The target is a methyltransferase type 11 domain-containing protein.

Target sequence: MGRSTRNPTRLLMKRDVWALGPSSNGYPGAFPAGLIKRIKKEGWWGNKRLWMFSGSFKDRGGTTVDINAEVHPDHVADCEQLPFDDESFDFVVLDPPYSALEAQELYGLPYCNIPKVVNEAARVCAPGGRVIMLHRLIPWAGPWENSHKKRLVPEAVIGVYTIAGYTNMRALTVWRKNETLTQWGVE

Starting minibinder: ESKEEELEKIKLIMLFIQKNISNLQKQAQHTKDEEERAYLIKQRNDQIKFLLEFSEEYQELAQQ

Modelled complex:
Amino acid sequence: MGRSTRNPTRLLMKRDVWALGPSSNGYPGAFPAGLIKRIKKEGWWGNKRLWMFSGSFKDRGGTTVDINAEVHPDHVADCEQLPFDDESFDFVVLDPPYSALEAQELYGLPYCNIPKVVNEAARVCAPGGRVIMLHRLIPWAGPWENSHKKRLVPEAVIGVYTIAGYTNMRALTVWRKNETLTQWGVE
Amino acid sequence: ESKEEELEKIKLIMLFIQKNISNLQKQAQHTKDEEERAYLIKQRNDQIKFLLEFSEEYQELAQQ
Repeated sequence: MGRSTRNPTRLLMKRDVWALGPSSNGYPGAFPAGLIKRIKKEGWWGNKRLWMFSGSFKDRGGTTVDINAEVHPDHVADCEQLPFDDESFDFVVLDPPYSALEAQELYGLPYCNIPKVVNEAARVCAPGGRVIMLHRLIPWAGPWENSHKKRLVPEAVIGVYTIAGYTNMRALTVWRKNETLTQWGVE
Repeated sequence: ESKEEELEKIKLIMLFIQKNISNLQKQAQHTKDEEERAYLIKQRNDQIKFLLEFSEEYQELAQQ
């Protein structure tokens, strides 16, 4: 007698809340102080790292992408169509500038297409690698979306806030790109 | 970490998702462009799916 009566498609996922410091320089894409240290402590750091919507952030061992050439990313590109081959990275971080778009013109402006940028992150992420998103939204890329291009399995959802309180919380969502289809037992 | 602490963390994340749903719904109501409205509704519906998943987890844990 070894089988749980739980739904077999339900996955264990870490839930936590991190109180971190404010971003150090105020530029778009700046991470809360201590975020990368926490990611490393969790063992989520990778060897072939990509930072999408990087802003002015730099990672000597990784690759940065932003559409704004003035922030001097390694690649000036639209994150909805990344200039990289499939499965080139084992660590992909997204920090889309969602809230700036909301501040414009009564929410009448187009927003960043979160499904498209998550699909691109999943495409360039190698099996066994991780996609990590810091955003106001928690995008769902689970099995009921019926997307074969989204092989992302939730590992964690972390509420990230400053000392100012919960009303300014953002989500750090961590997915692992599943291995081959045989890993999941799916035909 | 205690069961009560774990439940509180889940509850805080659920409140965050509820705020996202409300915000997306308001944006969709004020948007005149049909493609943008469809995008916002899709994002709201995805947040609802996540909220339901956390709610099931909360209830399951609370009943242990």

All structures and outcomes here are computed predictions, not experimental measurements.

## Variant 1

The binder's first helix takes three changes: lysine 9 to tyrosine, asparagine 20 to aspartate and glutamine 27 to tyrosine. Lys9 forms a salt bridge with target Asp16, Asn20 hydrogen-bonds to the backbone of target Arg136, and Gln27 has no lasting contact.

The variant ranks far worse than the starting design, which remains the template. It cannot be placed reliably, perhaps because it gives up both a charge pair and an amide hydrogen-bond donor.

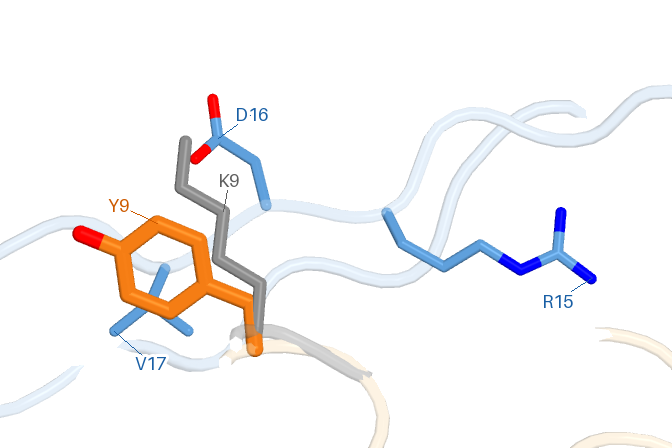
Lysine 9 to tyrosine, overlaid on the template's pose near Arg15, Asp16 and Val17, with the old side chain gray, the new one orange and target residues blue. Only one of the repeated predictions is pictured each time, with dashes for its possible hydrogen bonds; the text goes by what most predictions agree on, which may be fewer bonds.

## Variant 2

The changes are asparagine 23 to glycine, leucine 24 to asparagine and, in the second helix, lysine 42 to arginine. Leu24 rests against target Leu137, Lys42 grazes target Glu145, and Asn23 makes no consistent contact.

Predicted affinity is lower, and the pose is uncertain. Glycine may loosen the helix, while asparagine is a poor partner for the hydrophobic Leu137.

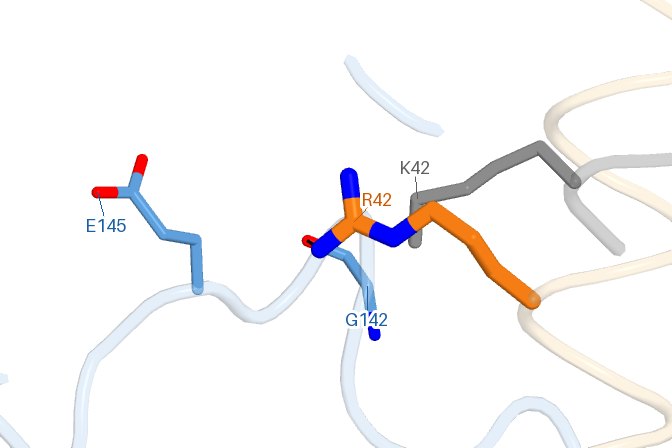
Lysine 42 to arginine, with target Gly142 and Glu145.

## Variant 3

This variant changes lysine 49 to arginine in the second helix, where the lysine brushes target Trp140 and Trp144.

The ranking is essentially unchanged, and the template stays. Arg49 lies against Trp140, a pairing that suits its flat, charged group but apparently adds little here.

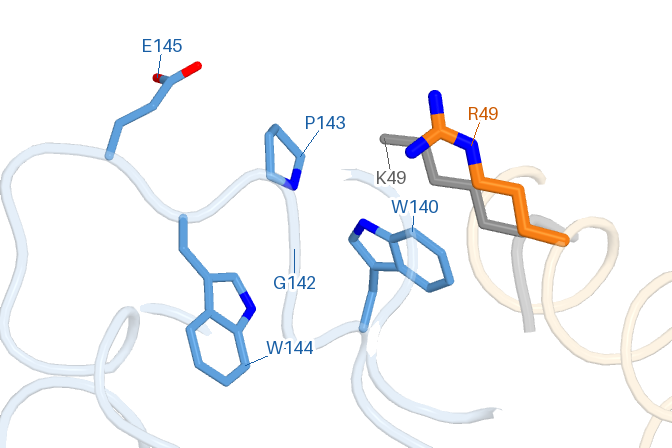
Lysine 49 to arginine, near target Trp140 and Trp144.

## Variant 4

The only change is glutamine 47 to phenylalanine, in the second helix. Gln47 contacts target Leu137 and hydrogen-bonds to the backbone of target Ile138.

The change is computed to be strongly unfavorable, and no dependable pose emerges. Phenylalanine cannot make that hydrogen bond, and its ring may crowd the target loop.

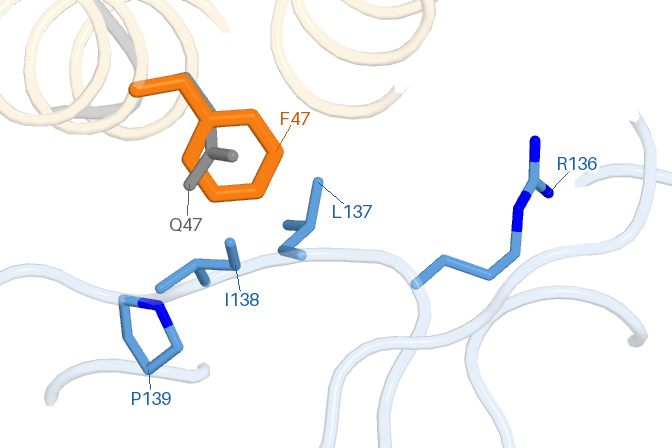
Glutamine 47 to phenylalanine, overlaid on the template's pose beside target Leu137 and Ile138.

## Variant 5

Here the changes are asparagine 20 to tyrosine, glutamate 36 to aspartate and leucine 40 to isoleucine. Asn20 bonds to the target's Arg136 backbone. In the second helix, Glu36 skims target Gly108 to Pro110, and Leu40 has no regular contact.

Predicted affinity is much lower, with the binder's position unresolved. A bulky ring replacing the small amide at 20 is a plausible cause, though it is not tested alone.

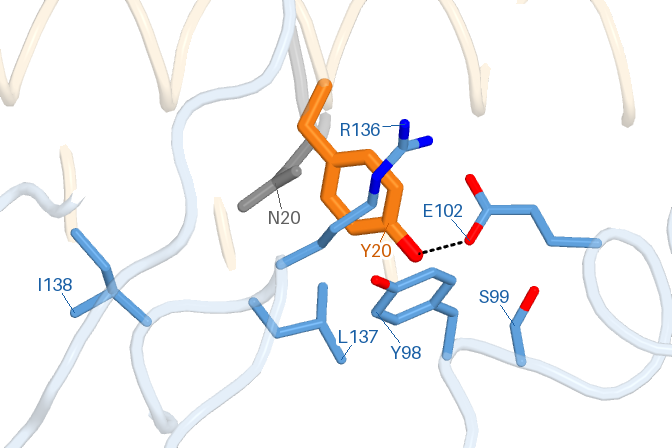
Asparagine 20 to tyrosine, near target Tyr98, Arg136 and Leu137.

## Variant 6

The first helix receives isoleucine 10 to serine, isoleucine 13 to valine and phenylalanine 16 to isoleucine. Both original isoleucines touch target Arg15, while Phe16 meets target Arg136, Ile138, Met169, Arg170 and Ala171.

This combination ranks worse and lacks a trustworthy pose. Every replacement is smaller, so the helix may lose too much hydrophobic surface at once.

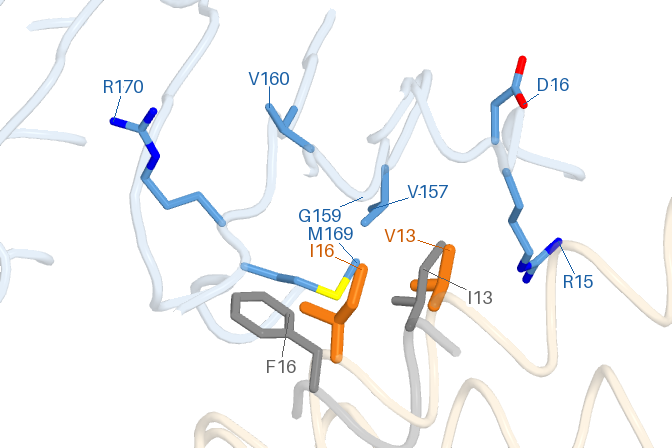
Phenylalanine 16 to isoleucine and isoleucine 13 to valine, near target Arg15, Met169 and Arg170.

## Variant 7

This variant combines leucine 24 to isoleucine, glutamine 43 to phenylalanine and glutamate 57 to arginine. Leu24 and Gln43 reach target Leu137 from different helices, and Glu57 forms salt bridges with target Arg10 and Arg15.

The set is computed to be unfavorable. The binder shifts, Ile24 only grazes Leu137, and Phe43 meets target Pro110 instead. Arg57 still touches Arg15, but like charges now face each other, a likely cost even though binder Glu53 picks up a salt bridge to Arg15.

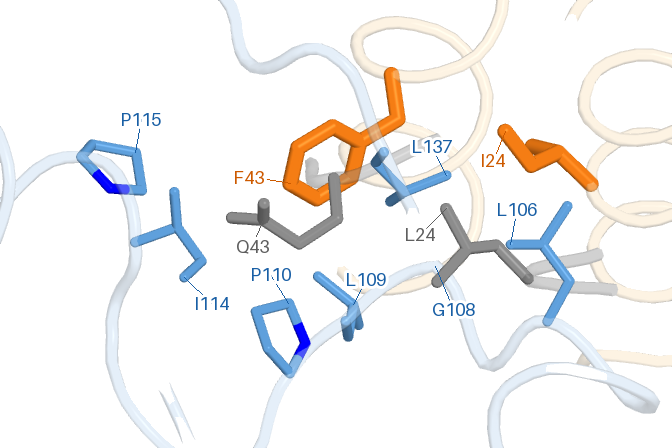
Glutamine 43 to phenylalanine and leucine 24 to isoleucine, with target Pro110, Pro115 and Leu137.

## Variant 8

The changes are leucine 12 to phenylalanine, glutamate 53 to glycine and phenylalanine 54 to tyrosine. Leu12 touches target Val17, Glu53 lies along target Trp140, and Phe54 sits against target Met13, Arg15 and Val157.

Predicted affinity is far lower, and the binder finds no clear placement. Glycine may weaken the second helix and uncover Trp140, while the added bulk at 12 or hydroxyl at 54 may fit poorly.

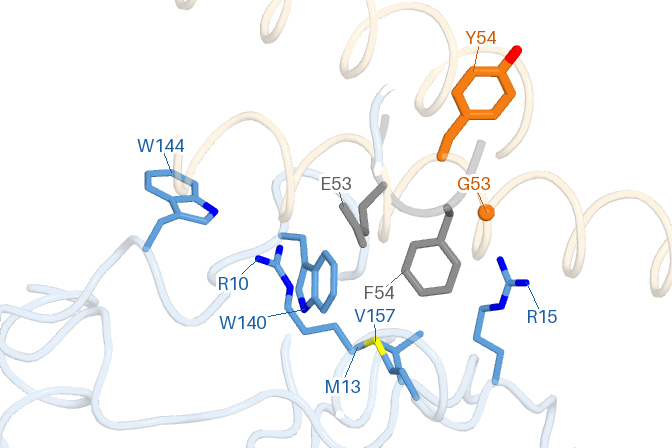
Phenylalanine 54 to tyrosine and glutamate 53 to glycine, near target Met13, Arg15, Trp140 and Val157.

## Variant 9

This variant carries leucine 24 to lysine, glutamine 43 to arginine and glutamate 57 to lysine. The first two positions contact target Leu137, and Glu57 pairs with target Arg10 and Arg15.

It ranks much worse, without a reliable pose. As in variant 7, a positive charge at 57 is probably repelled by the arginines, and charges beside Leu137 may add to the penalty.

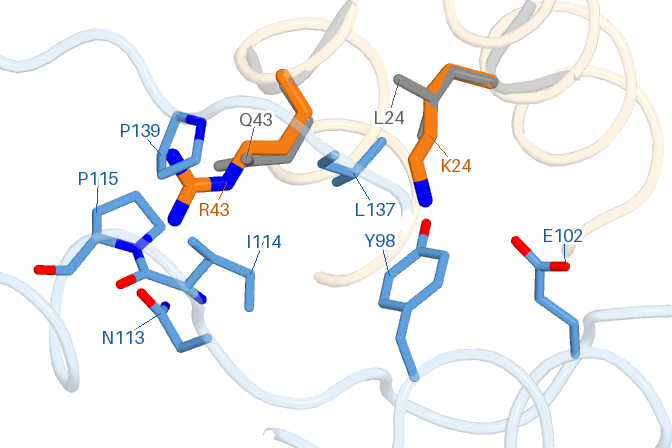
Glutamine 43 to arginine and leucine 24 to lysine, overlaid on the template's pose near target Pro115 and Leu137.

## Variant 10

The changes are asparagine 20 to tyrosine, asparagine 23 to lysine and glutamine 47 to serine. Asn20 and Gln47 hydrogen-bond to the target backbone at Arg136 and Ile138 respectively, while Asn23 has no steady partner.

Together they are computed to be highly unfavorable, leaving the pose in doubt. Tyrosine may be too large and serine too short to preserve those bonds.

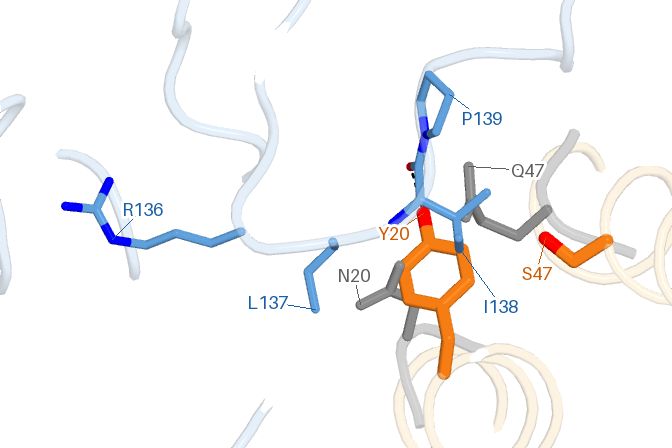
Asparagine 20 to tyrosine and glutamine 47 to serine, beside target Arg136 to Pro139.

## Variant 11

The single change is phenylalanine 16 to leucine. The ring extends from the first helix to target Arg136, Ile138, Met169, Arg170 and Ala171.

Predicted affinity is higher, and this variant becomes the template. Leu16 keeps Met169, Arg170 and Ala171 but lets go of Arg136 and Ile138. Lost contacts do not explain a gain, though leucine may fit with less strain. It also favors a helix more than the isoleucine in variant 6.

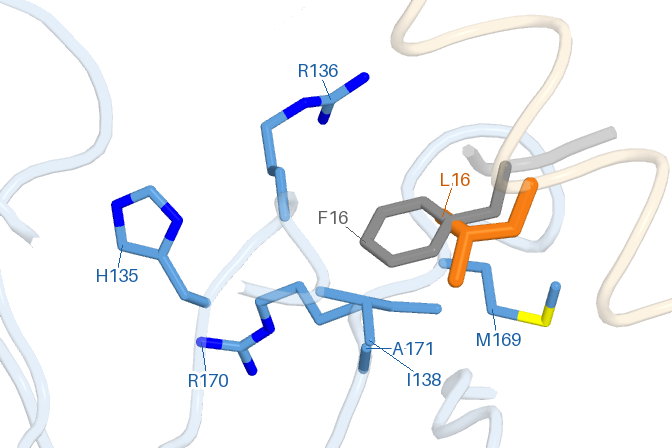
Phenylalanine 16 to leucine, among target Arg136, Ile138 and Met169 to Ala171.

## Variant 12

The new template takes lysine 9 to aspartate, leucine 12 to phenylalanine and glutamate 56 to proline. Lys9 pairs with target Asp16, Leu12 touches target Val17, and Glu56 forms a salt bridge with target Arg10.

The result ranks far worse and cannot be positioned with confidence. Asp9 would face another negative charge, and proline probably disrupts the second helix. Phe12 again appears alongside other changes, so its own effect is unknown.

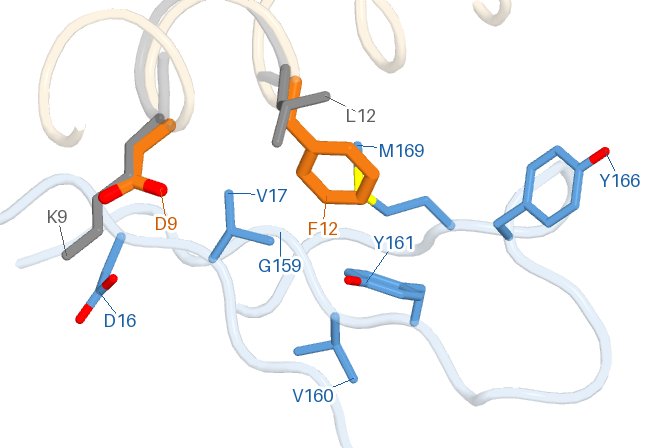
Lysine 9 to aspartate and leucine 12 to phenylalanine, overlaid on the template's pose near target Asp16, Val17 and Tyr161.

## Variant 13

This variant combines leucine 12 to methionine, lysine 49 to arginine and phenylalanine 50 to tryptophan. Leu12 touches target Val17, Lys49 has no persistent contact in this template, and Phe50 lies against target Ile138, Pro139 and Trp140.

Predicted affinity is much higher, and all three changes enter the template. Met12 extends to target Tyr161 and Met169, and Arg49 meets Trp140. Trp50 reaches target Met13, Pro154 and Val157 and hydrogen-bonds to the backbone of Ile138 and Pro139. Since Arg49 alone made little difference earlier, fuller hydrophobic packing at 12 and 50 and the new bonds probably account for the gain, in unknown shares.

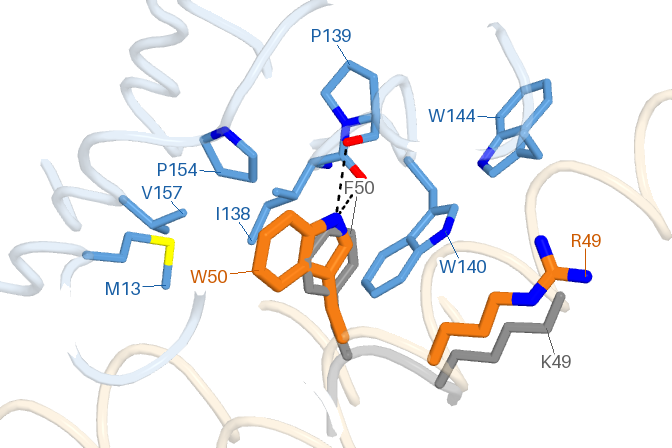
Phenylalanine 50 to tryptophan and lysine 49 to arginine, with target Met13, Ile138, Pro139, Trp140 and Val157.

## Variant 14

One change is made, asparagine 20 to histidine. Asn20 touches target Leu137 and bonds to the target's Arg136 backbone.

This is computed to be very unfavorable. His20 keeps both interactions, so its own contacts do not explain the drop. Elsewhere, binder Tyr39 loses target Pro110 and binder Trp50 loses target Val157, suggesting that the larger ring nudges the binder out of place.

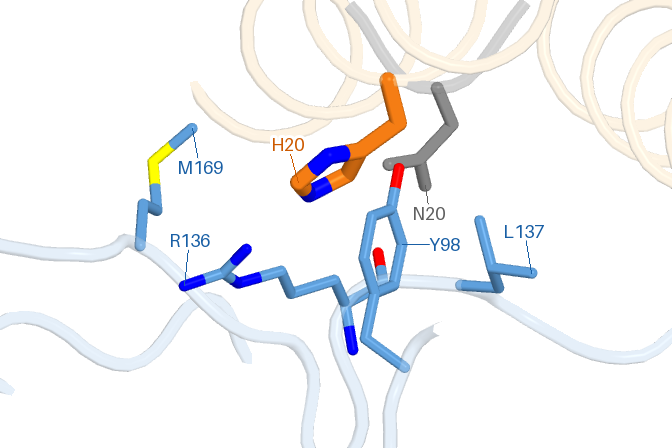
Asparagine 20 to histidine, beside target Arg136 and Leu137.

## Variant 15

The second helix takes glutamate 53 to isoleucine, glutamate 57 to aspartate and glutamate 60 to aspartate. In this template, Glu53 pairs with target Arg10 and touches target Trp140, Glu57 pairs with target Arg15, and Glu60 brushes target Leu11.

The variant ranks better and is carried forward as the template. Ile53 nestles against Leu11 and Trp140, Asp57 bridges both arginines, and Asp60 grazes target Pro8. Binder Trp50 gains target Trp175 but loses its bond to target Ile138. The benefit may come from covering hydrophobic surface at 53 while 57 takes over the Arg10 salt bridge.

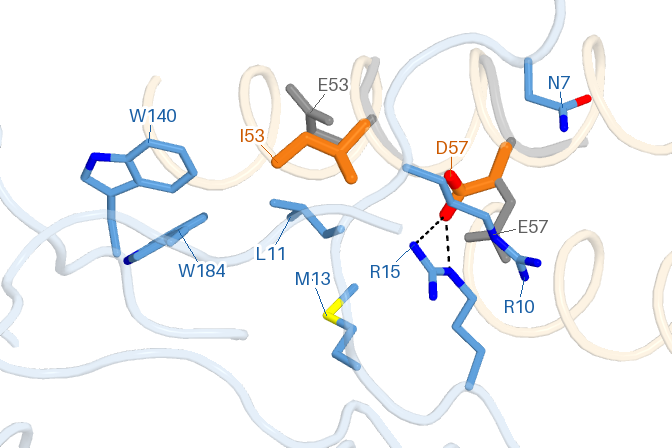
Glutamate 53 to isoleucine and glutamate 57 to aspartate, with target Arg10, Leu11, Arg15 and Trp140.

## Variant 16

The changes are leucine 16 to valine, arginine 49 to threonine and phenylalanine 54 to methionine. Leu16 contacts target Met169 to Ala171, Arg49 contacts target Trp140, and Phe54 contacts target Met13, Arg15 and Val157.

Predicted affinity is lower, so the template stands. Val16 retains only Met169, Thr49 still meets Trp140, and Met54 loses Arg15, which binder Ile10 now touches. The smaller side chains probably leave the interface less well filled.

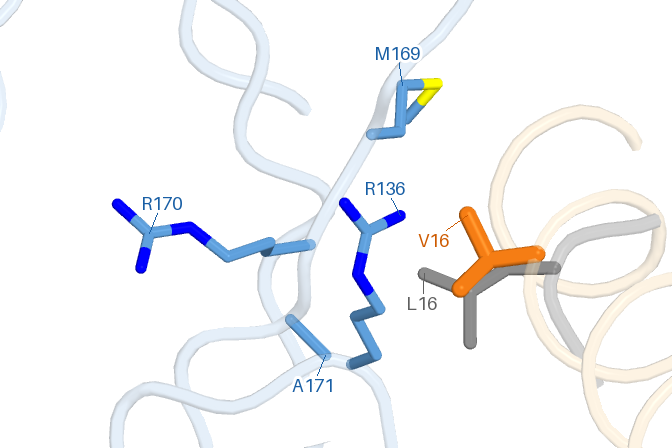
Leucine 16 to valine, near target Met169, Arg170 and Ala171.

## What the target favors

The best design is variant 15, which includes the changes from variants 11 and 13. It ranks far better than the start, and its interface is predicted with confidence.

Final sequence: ESKEEELEKIKMIMLLIQKNISNLQKQAQHTKDEEERAYLIKQRNDQIRWLLIFSEDYQDLAQQ

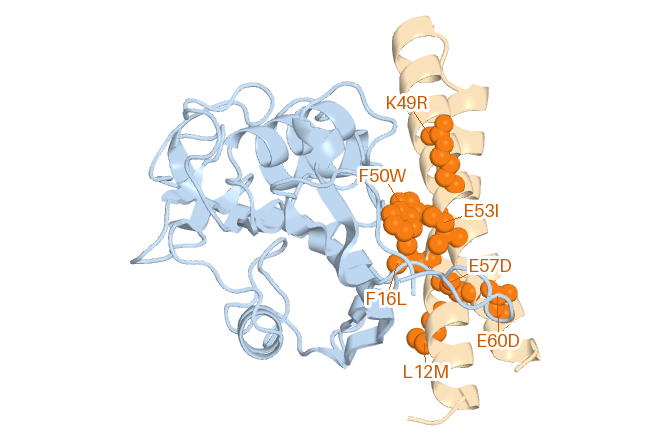
The final complex, with the target pale blue, the binder pale orange and side chains that differ from the start as orange spheres.

The predictions favor a hydrophobic center of well-matched side chains. Binder Trp50 lies between target Trp140 and the surface around Met13 and Val157, supported by binder Ile53 and Phe54. On the first helix, Met12 reaches target Val17 and Tyr161, and leucine is preferred to phenylalanine at 16. Of these choices, only Leu16 is tested alone.

The models also favor keeping the amides of binder Asn20 and Gln47, which bond to the backbone of the target's Arg136 to Ile138 loop. A ring at either position ranks far worse. At the edges, the favored charges are positive at binder position 9, facing target Asp16, and negative at 57, facing target Arg10 and Arg15.

Though the evidence comes from combined changes, the predictions argue against reversing those charges, putting glycine or proline in the helices, placing charges beside target Leu137, or shrinking several hydrophobic contact residues together.